# A minibinder against an archaeal glycosyl transferase family 28 domain

The target is the glycosyl transferase family 28 C-terminal domain-containing protein from a *Candidatus* Woesearchaeota archaeon.

Target sequence: MKIKLNSKNKVKTEKEKTIFVTVGNGKFDQLMIKIDELIERKVITNRVIAQIGLGEYKPKHFQFFTFQDSLEDHYKKADLVISHGGPGTVFEVLRLKRKLIALPNRDRTDPRHQVEYLQAISQESAALLYCNSVEELGQKLIEAKQFKFKSYCQPSCTIHQEIIKFLEK

Starting binder: MSDWERIKELARERYGIEFRDPRPDTLSAVLEVDGRRVSLRLTKLAPGYYRLRLESGGEVAIAIFPADDDFL

Modelled complex:
């Protein structure tokens, strides 16, 4: 419980920031377990709401749901989104210009699709923070506090121009 | 016409690239550019977002085409 005081005390101006977590339609229990651990250790002090999808682990310290028809309101209200590496989720968050930490779900049959494109976006822009594994999430959350997220811009080049650029480097 | 078929048509007409469909969500082609062999894979990640993977001589590059209008 936070004590709210008048404008002469700092507690009045503090706003509780929200983190929205989503794993789409999949299962990513290790992410939810890690988030509980980080809340217990007070690395995360934000309000957390999560879409756990098909997850079997039930979060102990934050609100969750399995499915909603639209996540757009959650994205717009969040100060930070933590997501799996599903491209539909990632690009929706980036289109809404929300701060994003994205993790590949390595329990999938072909995780290379998530890793390769997430690394490409991370390396060529500051539009998201790539988190390689749940073990790195605590450090990435600390990093995100100082990170200057930029808007993701659509490239203006064509396939032909990308081939030329590749061959000329 | 699906986005996938439109992309194949545009690639052929504009760039002379003949994509093949080795998988439902992937187009591939092999080109020769200035005597160099280049493998291309174009993967649909989501509606309007495509990953181009280029490979030549063991080097790889990835480009993302995140457009609301695709390549239109």
């Amino acid at each position: 419980m936070k004590i709210k005081l008048n404008s002469k005390n700092k507690v009045k101006t503090e706003k509780e920031k929200t983190i929205f977590v989503t794993v789409g339609n999949g299962k990513f229990d290790q992410l939810m377990i890690k988030i509980d651990e980080l809340i217990e250790r007070k690395v995360i002090t934000n309000r957390v709401i999560a879409q756990i999808g098909l997850g079997e682990y039930k979060p102990k310290h934050f609100q969750f749901f399995t499915f909603q028809d639209s996540l757009e309101d959650h994205y717009k209200k969040a100060d930070l989104v933590i997501s799996h590496g599903g491209p539909g989720t990632v690009f929706e968050v980036l289109r809404l210009k929300r701060k994003l930490i994205a993790l590949p779900n390595r329990d999938r049959t072909d995780p290379r699709h998530q890793v390769e494109y997430l690394q490409a976006i991370s390396q060529e822009s500051a539009a998201l923070l790539y988190c390689n594994s749940v073990e790195e999430l605590g450090q990435k959350l600390i990093e995100a506090k100082q990170f200057k997220f930029k808007s993701y811009c659509q490239p203006s080049c064509t396939i032909h121009q990308e081939i030329i650029k590749f061959l000329e480097k | 016409m699906s986005d996938w078929e439109r992309i194949k048509e545009l690639a052929r007409e504009r760039y002379g690239i003949e994509f093949r469909d080795p998988r439902p969500d992937t187009l591939s082609a092999v080109l020769e550019v200035d005597g160099r062999r280049v493998s291309l894979r174009l993967t649909k990640l989501a509606p309007g977002y495509y990953r181009l993977r280029l490979e030549s001589g063991g080097e790889v590059a990835i480009a993302i085409f995140p457009a609301d209008d695709d390549f239109l």

Every structure and ranking here comes from prediction, not from measurement.

## Trial 1: Tyr49Leu/Leu54Arg/Val60Ile/Asp68Glu

Three strand residues and the loop residue Asp68 change. None has known partners, because the starting binder, the first baseline, cannot be placed reliably on the target.

The variant ranks lower and is dropped. Its placement is also uncertain, so contacts offer no explanation.

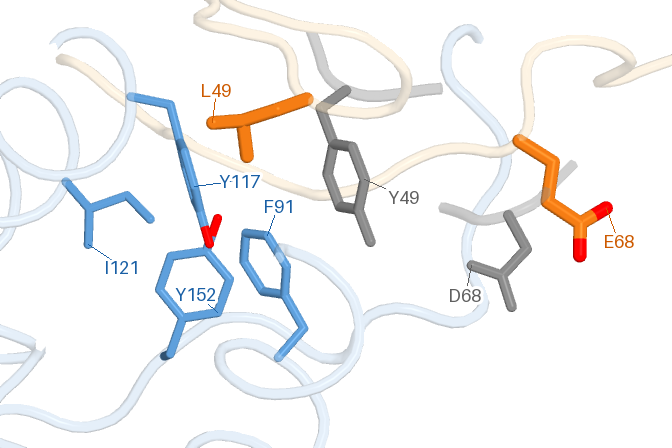
Tyr49Leu and Asp68Glu with target Phe91, Tyr117, Ile121 and Tyr152; in the close-ups, old side chains are gray, new ones orange and target residues blue. These views use one predicted model apiece and draw its polar contacts as dashes; the text counts only contacts that most of the models share.

## Trial 2: Leu31Gln/Leu54Glu

Two strand leucines, neither with an assignable contact, become polar.

This design also ranks lower and finds no definite position. Losing hydrophobic side chains might weaken the binder's fold or its binding face, but the model cannot say.

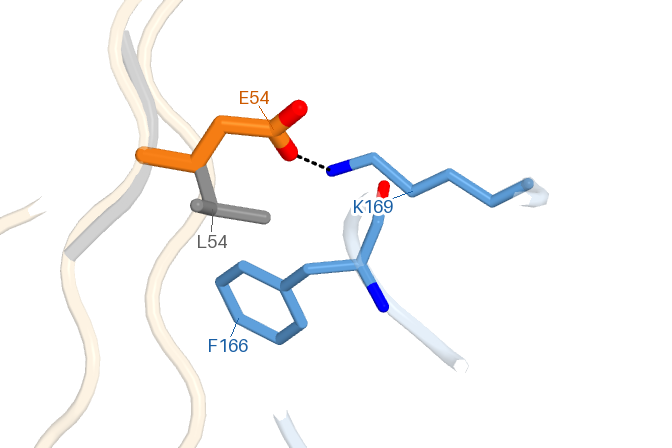
Leu54Glu with target Phe166 and Lys169.

## Trial 3: Phe65Ala/Pro66Thr

Neighbors in the binder's fifth strand change together, again without known partners.

The pair ranks far higher and becomes the baseline. The binder now docks convincingly, with Ala65 against target Ile159. Thr66 touches target Pro155 and hydrogen-bonds to the Ser156 backbone and to Thr158, including a backbone-to-backbone link. Proline lacks an amide hydrogen, so replacing it probably lets the strand edge pair with this target loop, while the small alanine may allow a closer approach. The two effects cannot be separated.

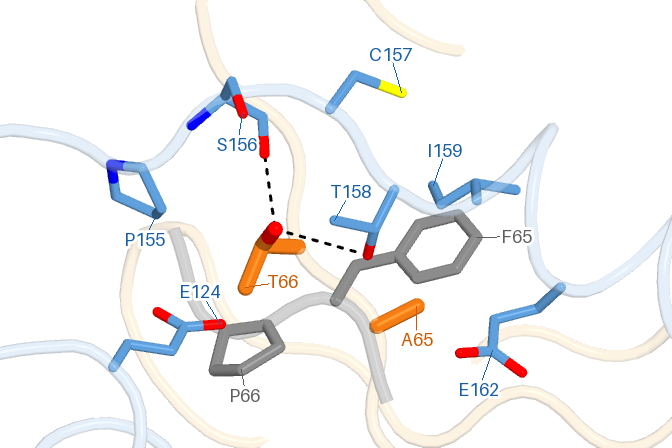
Phe65Ala and Pro66Thr with the target's Pro155 to Ile159 segment, Glu124 and Glu162.

## Trial 4: Arg51Ile/Leu54Val/Leu72Phe

In the binder's third strand, Arg51 forms a salt bridge with target Glu116, and Leu54 rests on target Ile163 and Phe166. The terminal Leu72 grazes target Cys157.

The result ranks far lower, and reliable docking is lost. Isoleucine cannot form the salt bridge and valine has less reach than leucine. Either could matter, as could the added ring.

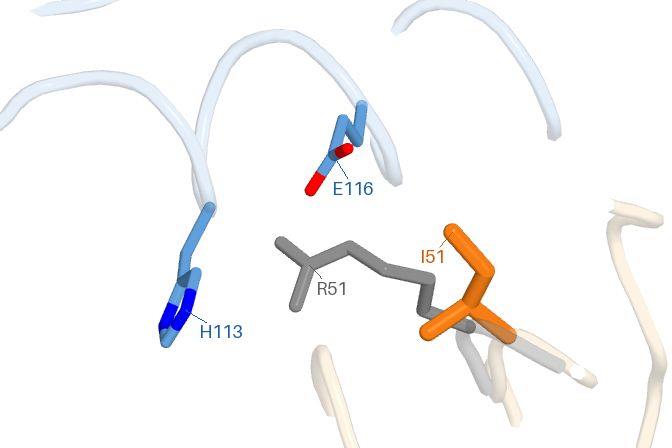
Arg51Ile with target His113 and Glu116.

## Trial 5: Leu52Lys/Glu59Asp/Ala67Leu/Asp68Phe

Binder Leu52 lies against target Glu162, and Glu59 brushes target Phe166. In the binder's last loop, Ala67 skims target Pro155, Ser156, Cys157 and Ile159, while Asp68 meets Gln154.

These edits rank far lower, leaving the binder without a dependable position. Larger side chains at 67 and 68 may crowd the loop beside Thr66, and lysine brings charge to a hydrophobic strand position. No single cause is isolated.

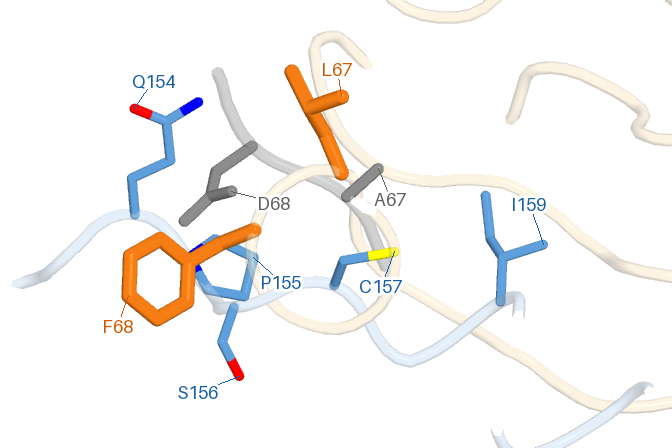
Ala67Leu and Asp68Phe with target Gln154, Pro155, Ser156, Cys157 and Ile159.

## Trial 6: Tyr15Arg/Glu59Arg

The binder's loop residue Tyr15 leans on target His160. Glu59, in the fourth strand, has only marginal contact with target Phe166.

The variant ranks higher, and both edits are kept. Arg15 has no consistent partner, but Arg59 lies against target Phe166 and hydrogen-bonds to its backbone. Binder Val38 gains contact with target Leu167 as Leu40 leaves Ile163. Arginine plausibly suits the end of this target helix, where backbone carbonyls are free to accept hydrogen bonds, though the edit at 15 may also contribute.

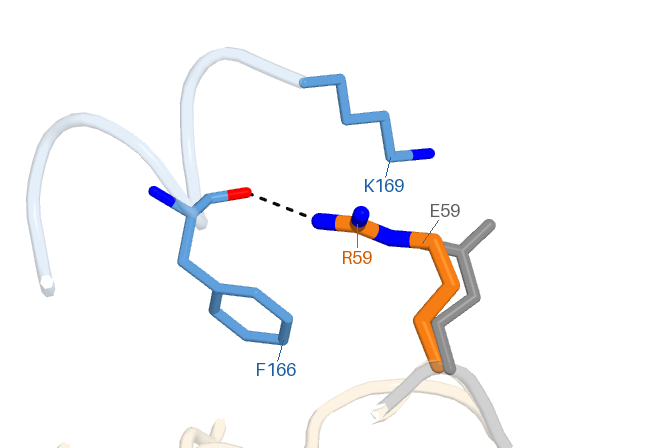
Glu59Arg with target Phe166 and Lys169.

## Trial 7: Arg36Ile/Tyr49Leu

Arg36, in the binder's second strand, touches target Leu167 and hydrogen-bonds to its backbone. Tyr49, in the third, sits among target Phe91, Tyr117, Ala120, Ile121 and Pro155 and hydrogen-bonds to Glu124.

The design ranks far lower and no longer settles on the target. Both new side chains lack hydrogen-bonding groups, and leucine probably fills the tyrosine's pocket poorly.

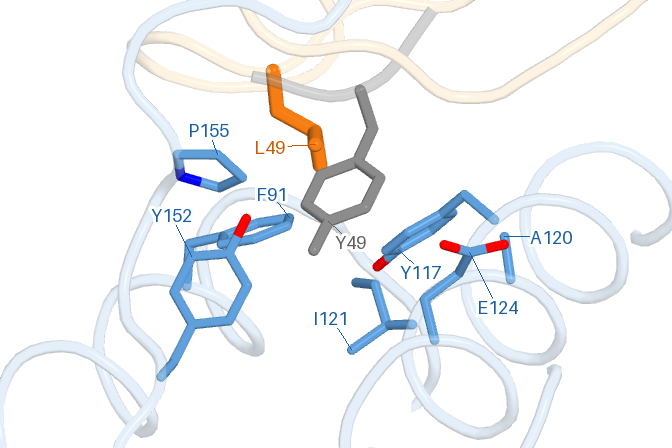
Tyr49Leu with target Phe91, Tyr117, Ala120, Ile121, Glu124, Tyr152 and Pro155.

## Trial 8: Tyr49Ile/Ala67Met

Binder Tyr49 occupies the same pocket, and Ala67 rests against target Ile159.

Again the variant ranks far lower, with no trustworthy placement. The result fits a need for tyrosine at 49, a shortage of room at 67, or both.

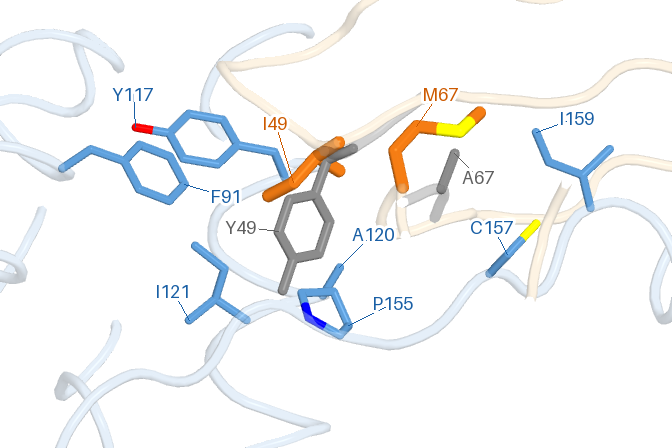
Tyr49Ile and Ala67Met with target Phe91, Tyr117, Ala120, Ile121, Pro155, Cys157 and Ile159.

## Trial 9: Phe19Leu/Gly48Tyr/Ile64Val

The binder's loop residues Phe19 and Gly48 have no lasting contact with the target. Ile64, in the fifth strand, touches target Glu116.

This combination ranks higher and becomes the baseline. Leu19 stays clear of the target, while Tyr48 meets target Phe91, Gln154 and Pro155. Val64 keeps its contact with target Glu116 and adds Ala120, and binder Tyr49 gains a hydrogen bond to target Tyr152. The added ring probably extends the aromatic patch, and valine may fit the helix surface more closely. Credit belongs to the set.

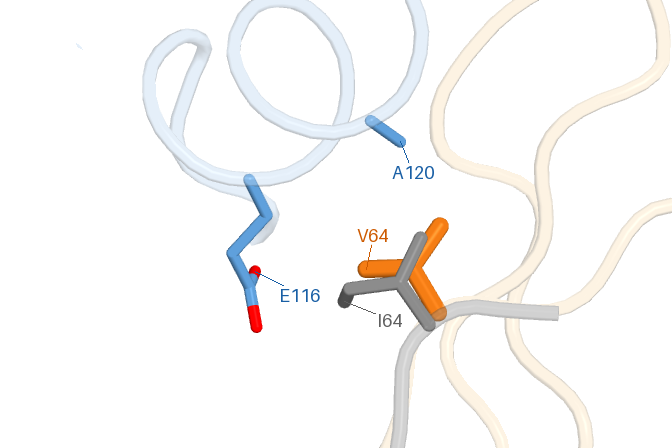
Ile64Val with target Glu116 and Ala120.

## Trial 10: Ala61Gln/Asp68Gln

Binder Ala61, in the fourth strand, sits against target Phe166. Asp68 hydrogen-bonds to target Gln154.

The double glutamine ranks far lower despite some new contacts. Gln61 retains target Phe166 and hydrogen-bonds to Glu162, while Gln68 touches Ser156 and binds Gln154 through its own backbone. Binder Ala46 and Thr66 also gain contacts. However, Val38, Tyr48 and Val64 lose target Leu167, Phe91 and Ala120, respectively. The longer side chains may shift the binder at the expense of hydrophobic packing.

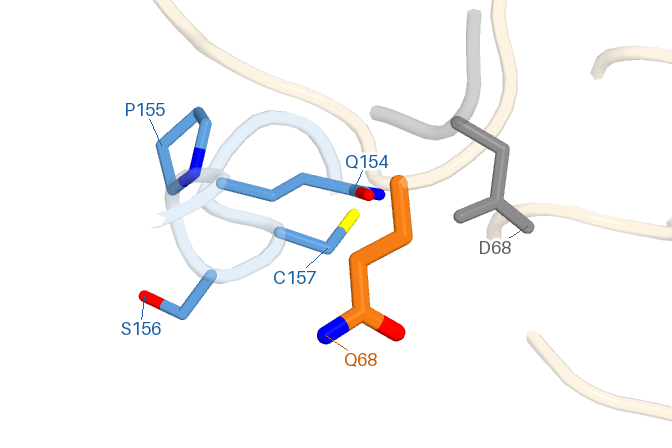
Asp68Gln with target Gln154, Pro155, Ser156 and Cys157.

## Trial 11: Pro24Glu/Ser28Glu/Ala61Ser/Ala63Pro

Binder Pro24 and Ser28 have no regular target partners. Ala61 touches target Phe166, and the loop residue Ala63 just reaches target Glu162.

The variant ranks higher, so all four edits carry forward. Neither glutamate engages the target, Ser61 keeps the Phe166 contact, and Pro63 meets Glu162 more fully. Proline may stiffen the loop leading into the fifth strand, but such modest contact changes do not clearly explain the gain.

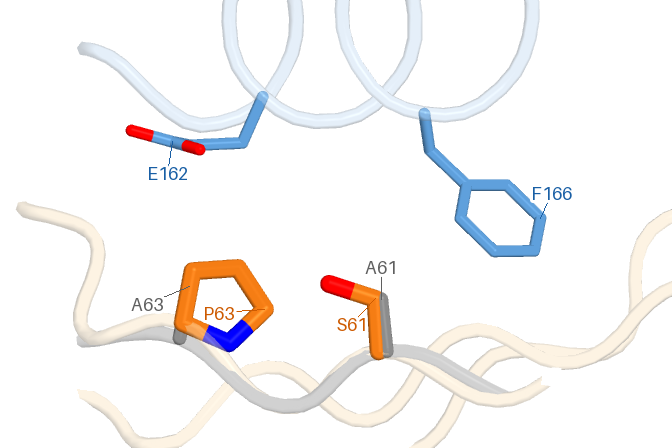
Ala61Ser and Ala63Pro with target Glu162 and Phe166.

## Trial 12: Leu27Asn/Asp69Glu

Neither Leu27, in the binder's first strand, nor Asp69, in its last loop, touches the target consistently.

The edits rank lower, although the new residues also stay off the interface. Binder Val38 loses target Leu167 and Tyr48 loses Phe91, while Leu10, Ala46 and Thr66 gain contacts. The effect is probably indirect, perhaps a change in how the binder's sheet sits.

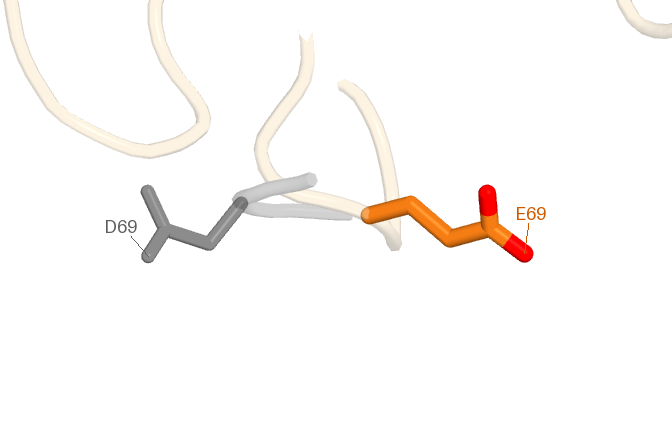
Asp69Glu, with no target residue near enough to be drawn.

## Trial 13: Ile7Met/Ala67Ile

Ile7, in the binder's helix, lightly contacts target Ile159 and Ile163. Ala67 sits against Ile159.

This pair ranks far lower. Met7 has no stable target contact, and Ile67 only grazes target Cys157 and Ile159. Binder Asp68 loses its hydrogen bond to target Gln154 and meets Ser156, while Tyr48 and Thr66 gain hydrogen bonds. Leucine, methionine and isoleucine at 67 have each accompanied a large drop, which suggests limited room, although none was tried alone.

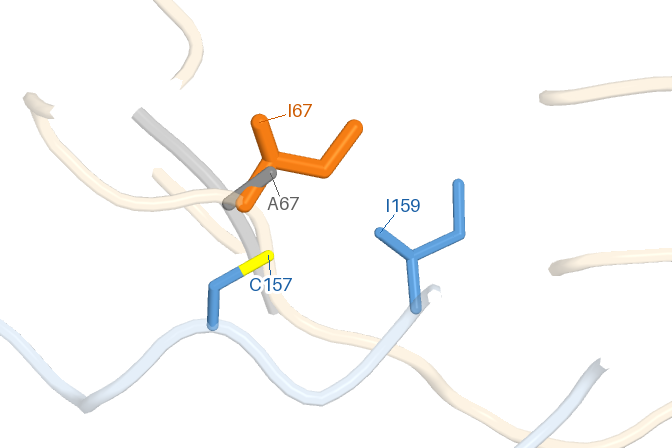
Ala67Ile with target Cys157 and Ile159.

## Trial 14: Ala11Val/Pro47Tyr

Ala11, in the binder's helix, has no persistent partner. The loop residue Pro47 lies against target Phe91.

The design ranks lower. Val11 reaches target His160, and Tyr47 touches both Pro87 and Phe91, so the contacts do not account for the decline. Proline may help shape the loop that presents binder Tyr48 and Tyr49.

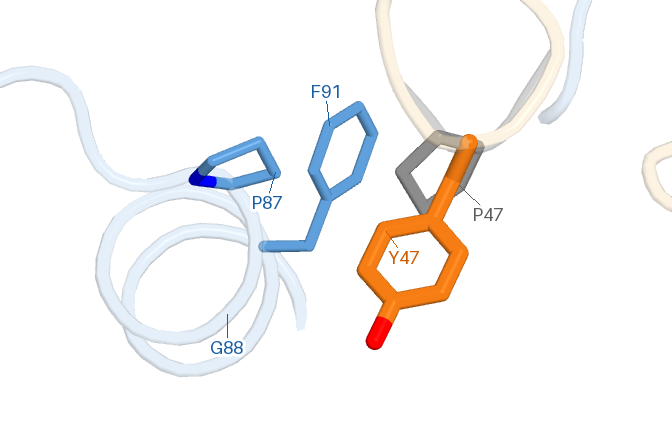
Pro47Tyr with target Pro87, Gly88 and Phe91.

## Trial 15: Ala11Val/Tyr49Phe

Binder Ala11 is again off the interface. Tyr49 fills its pocket and hydrogen-bonds to target Glu124 and Tyr152.

The variant ranks far lower. Val11 makes no regular contact here. Phe49 keeps most of the pocket contacts but loses target Pro155 and the hydrogen bonds, and binder Val64 loses target Glu116. Although the edit at 11 may contribute, the missing hydroxyl is the likelier cause, suggesting that a ring alone does not satisfy this pocket.

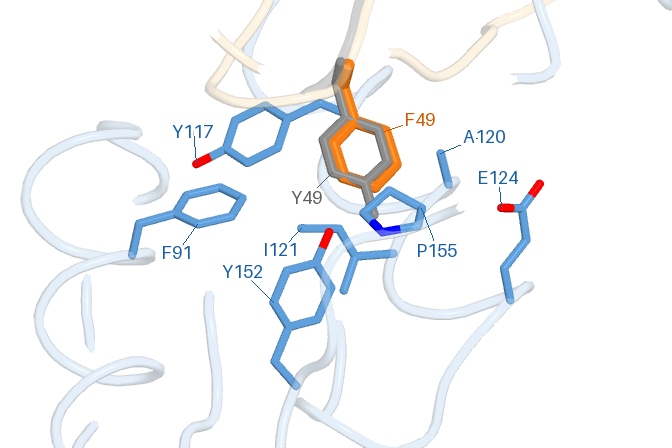
Tyr49Phe with target Phe91, Tyr117, Ala120, Ile121, Glu124, Tyr152 and Pro155.

## The final design

The best design is that of trial 11, which includes the edits from trials 3, 6 and 9. It ranks far higher than the start and has a confidently predicted interface.

Final binder: MSDWERIKELARERRGIELRDPREDTLEAVLEVDGRRVSLRLTKLAPYYYRLRLESGGRVSIPVATADDDFL

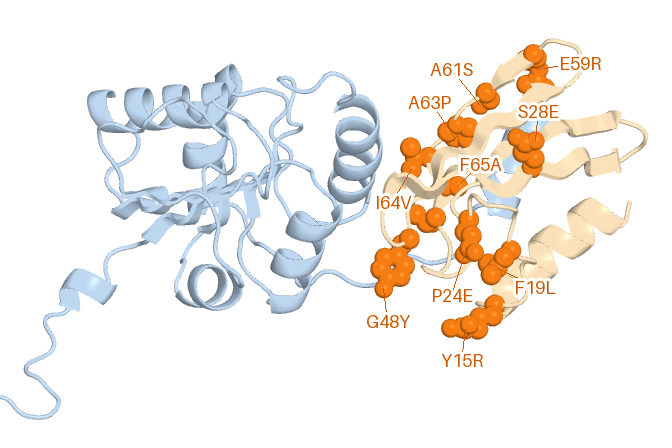
The final complex, with the target pale blue, the binder pale orange and side chains that differ from the start as orange spheres.

## What this target wants from a binder

The predictions favor a strand edge that hydrogen-bonds to the target loop around Ser156 and Thr158. Binder Thr66 supplies it, flanked by small alanines at 65 and 67 against target Ile159, with Asp68 bonding to Gln154.

They also favor tyrosine at binder position 49, with its ring among target Phe91, Tyr117, Ala120 and Ile121 and its hydroxyl available to Glu124 and Tyr152. Binder Pro47 and Tyr48 extend this patch, and Arg51 pairs with target Glu116 nearby.

Along the target's last helix, the favored design uses hydrophobic side chains: binder Leu52 against Ile159 and Glu162, Leu54 against Ile163 and Phe166, and Val33 and Val38 against Leu167. Binder Arg36 and Arg59 hydrogen-bond to the backbone at that helix's end, and a small residue at 61 lies against target Phe166.

Since every edit came with others, the cautions are inferences. The predictions argue against restoring the Phe65 and Pro66 pair, enlarging positions 67 or 68, replacing Tyr49, and removing the leucines at 52 and 54 or the arginines at 36 and 51. New contacts do not by themselves raise the rank, particularly when existing hydrophobic packing is lost.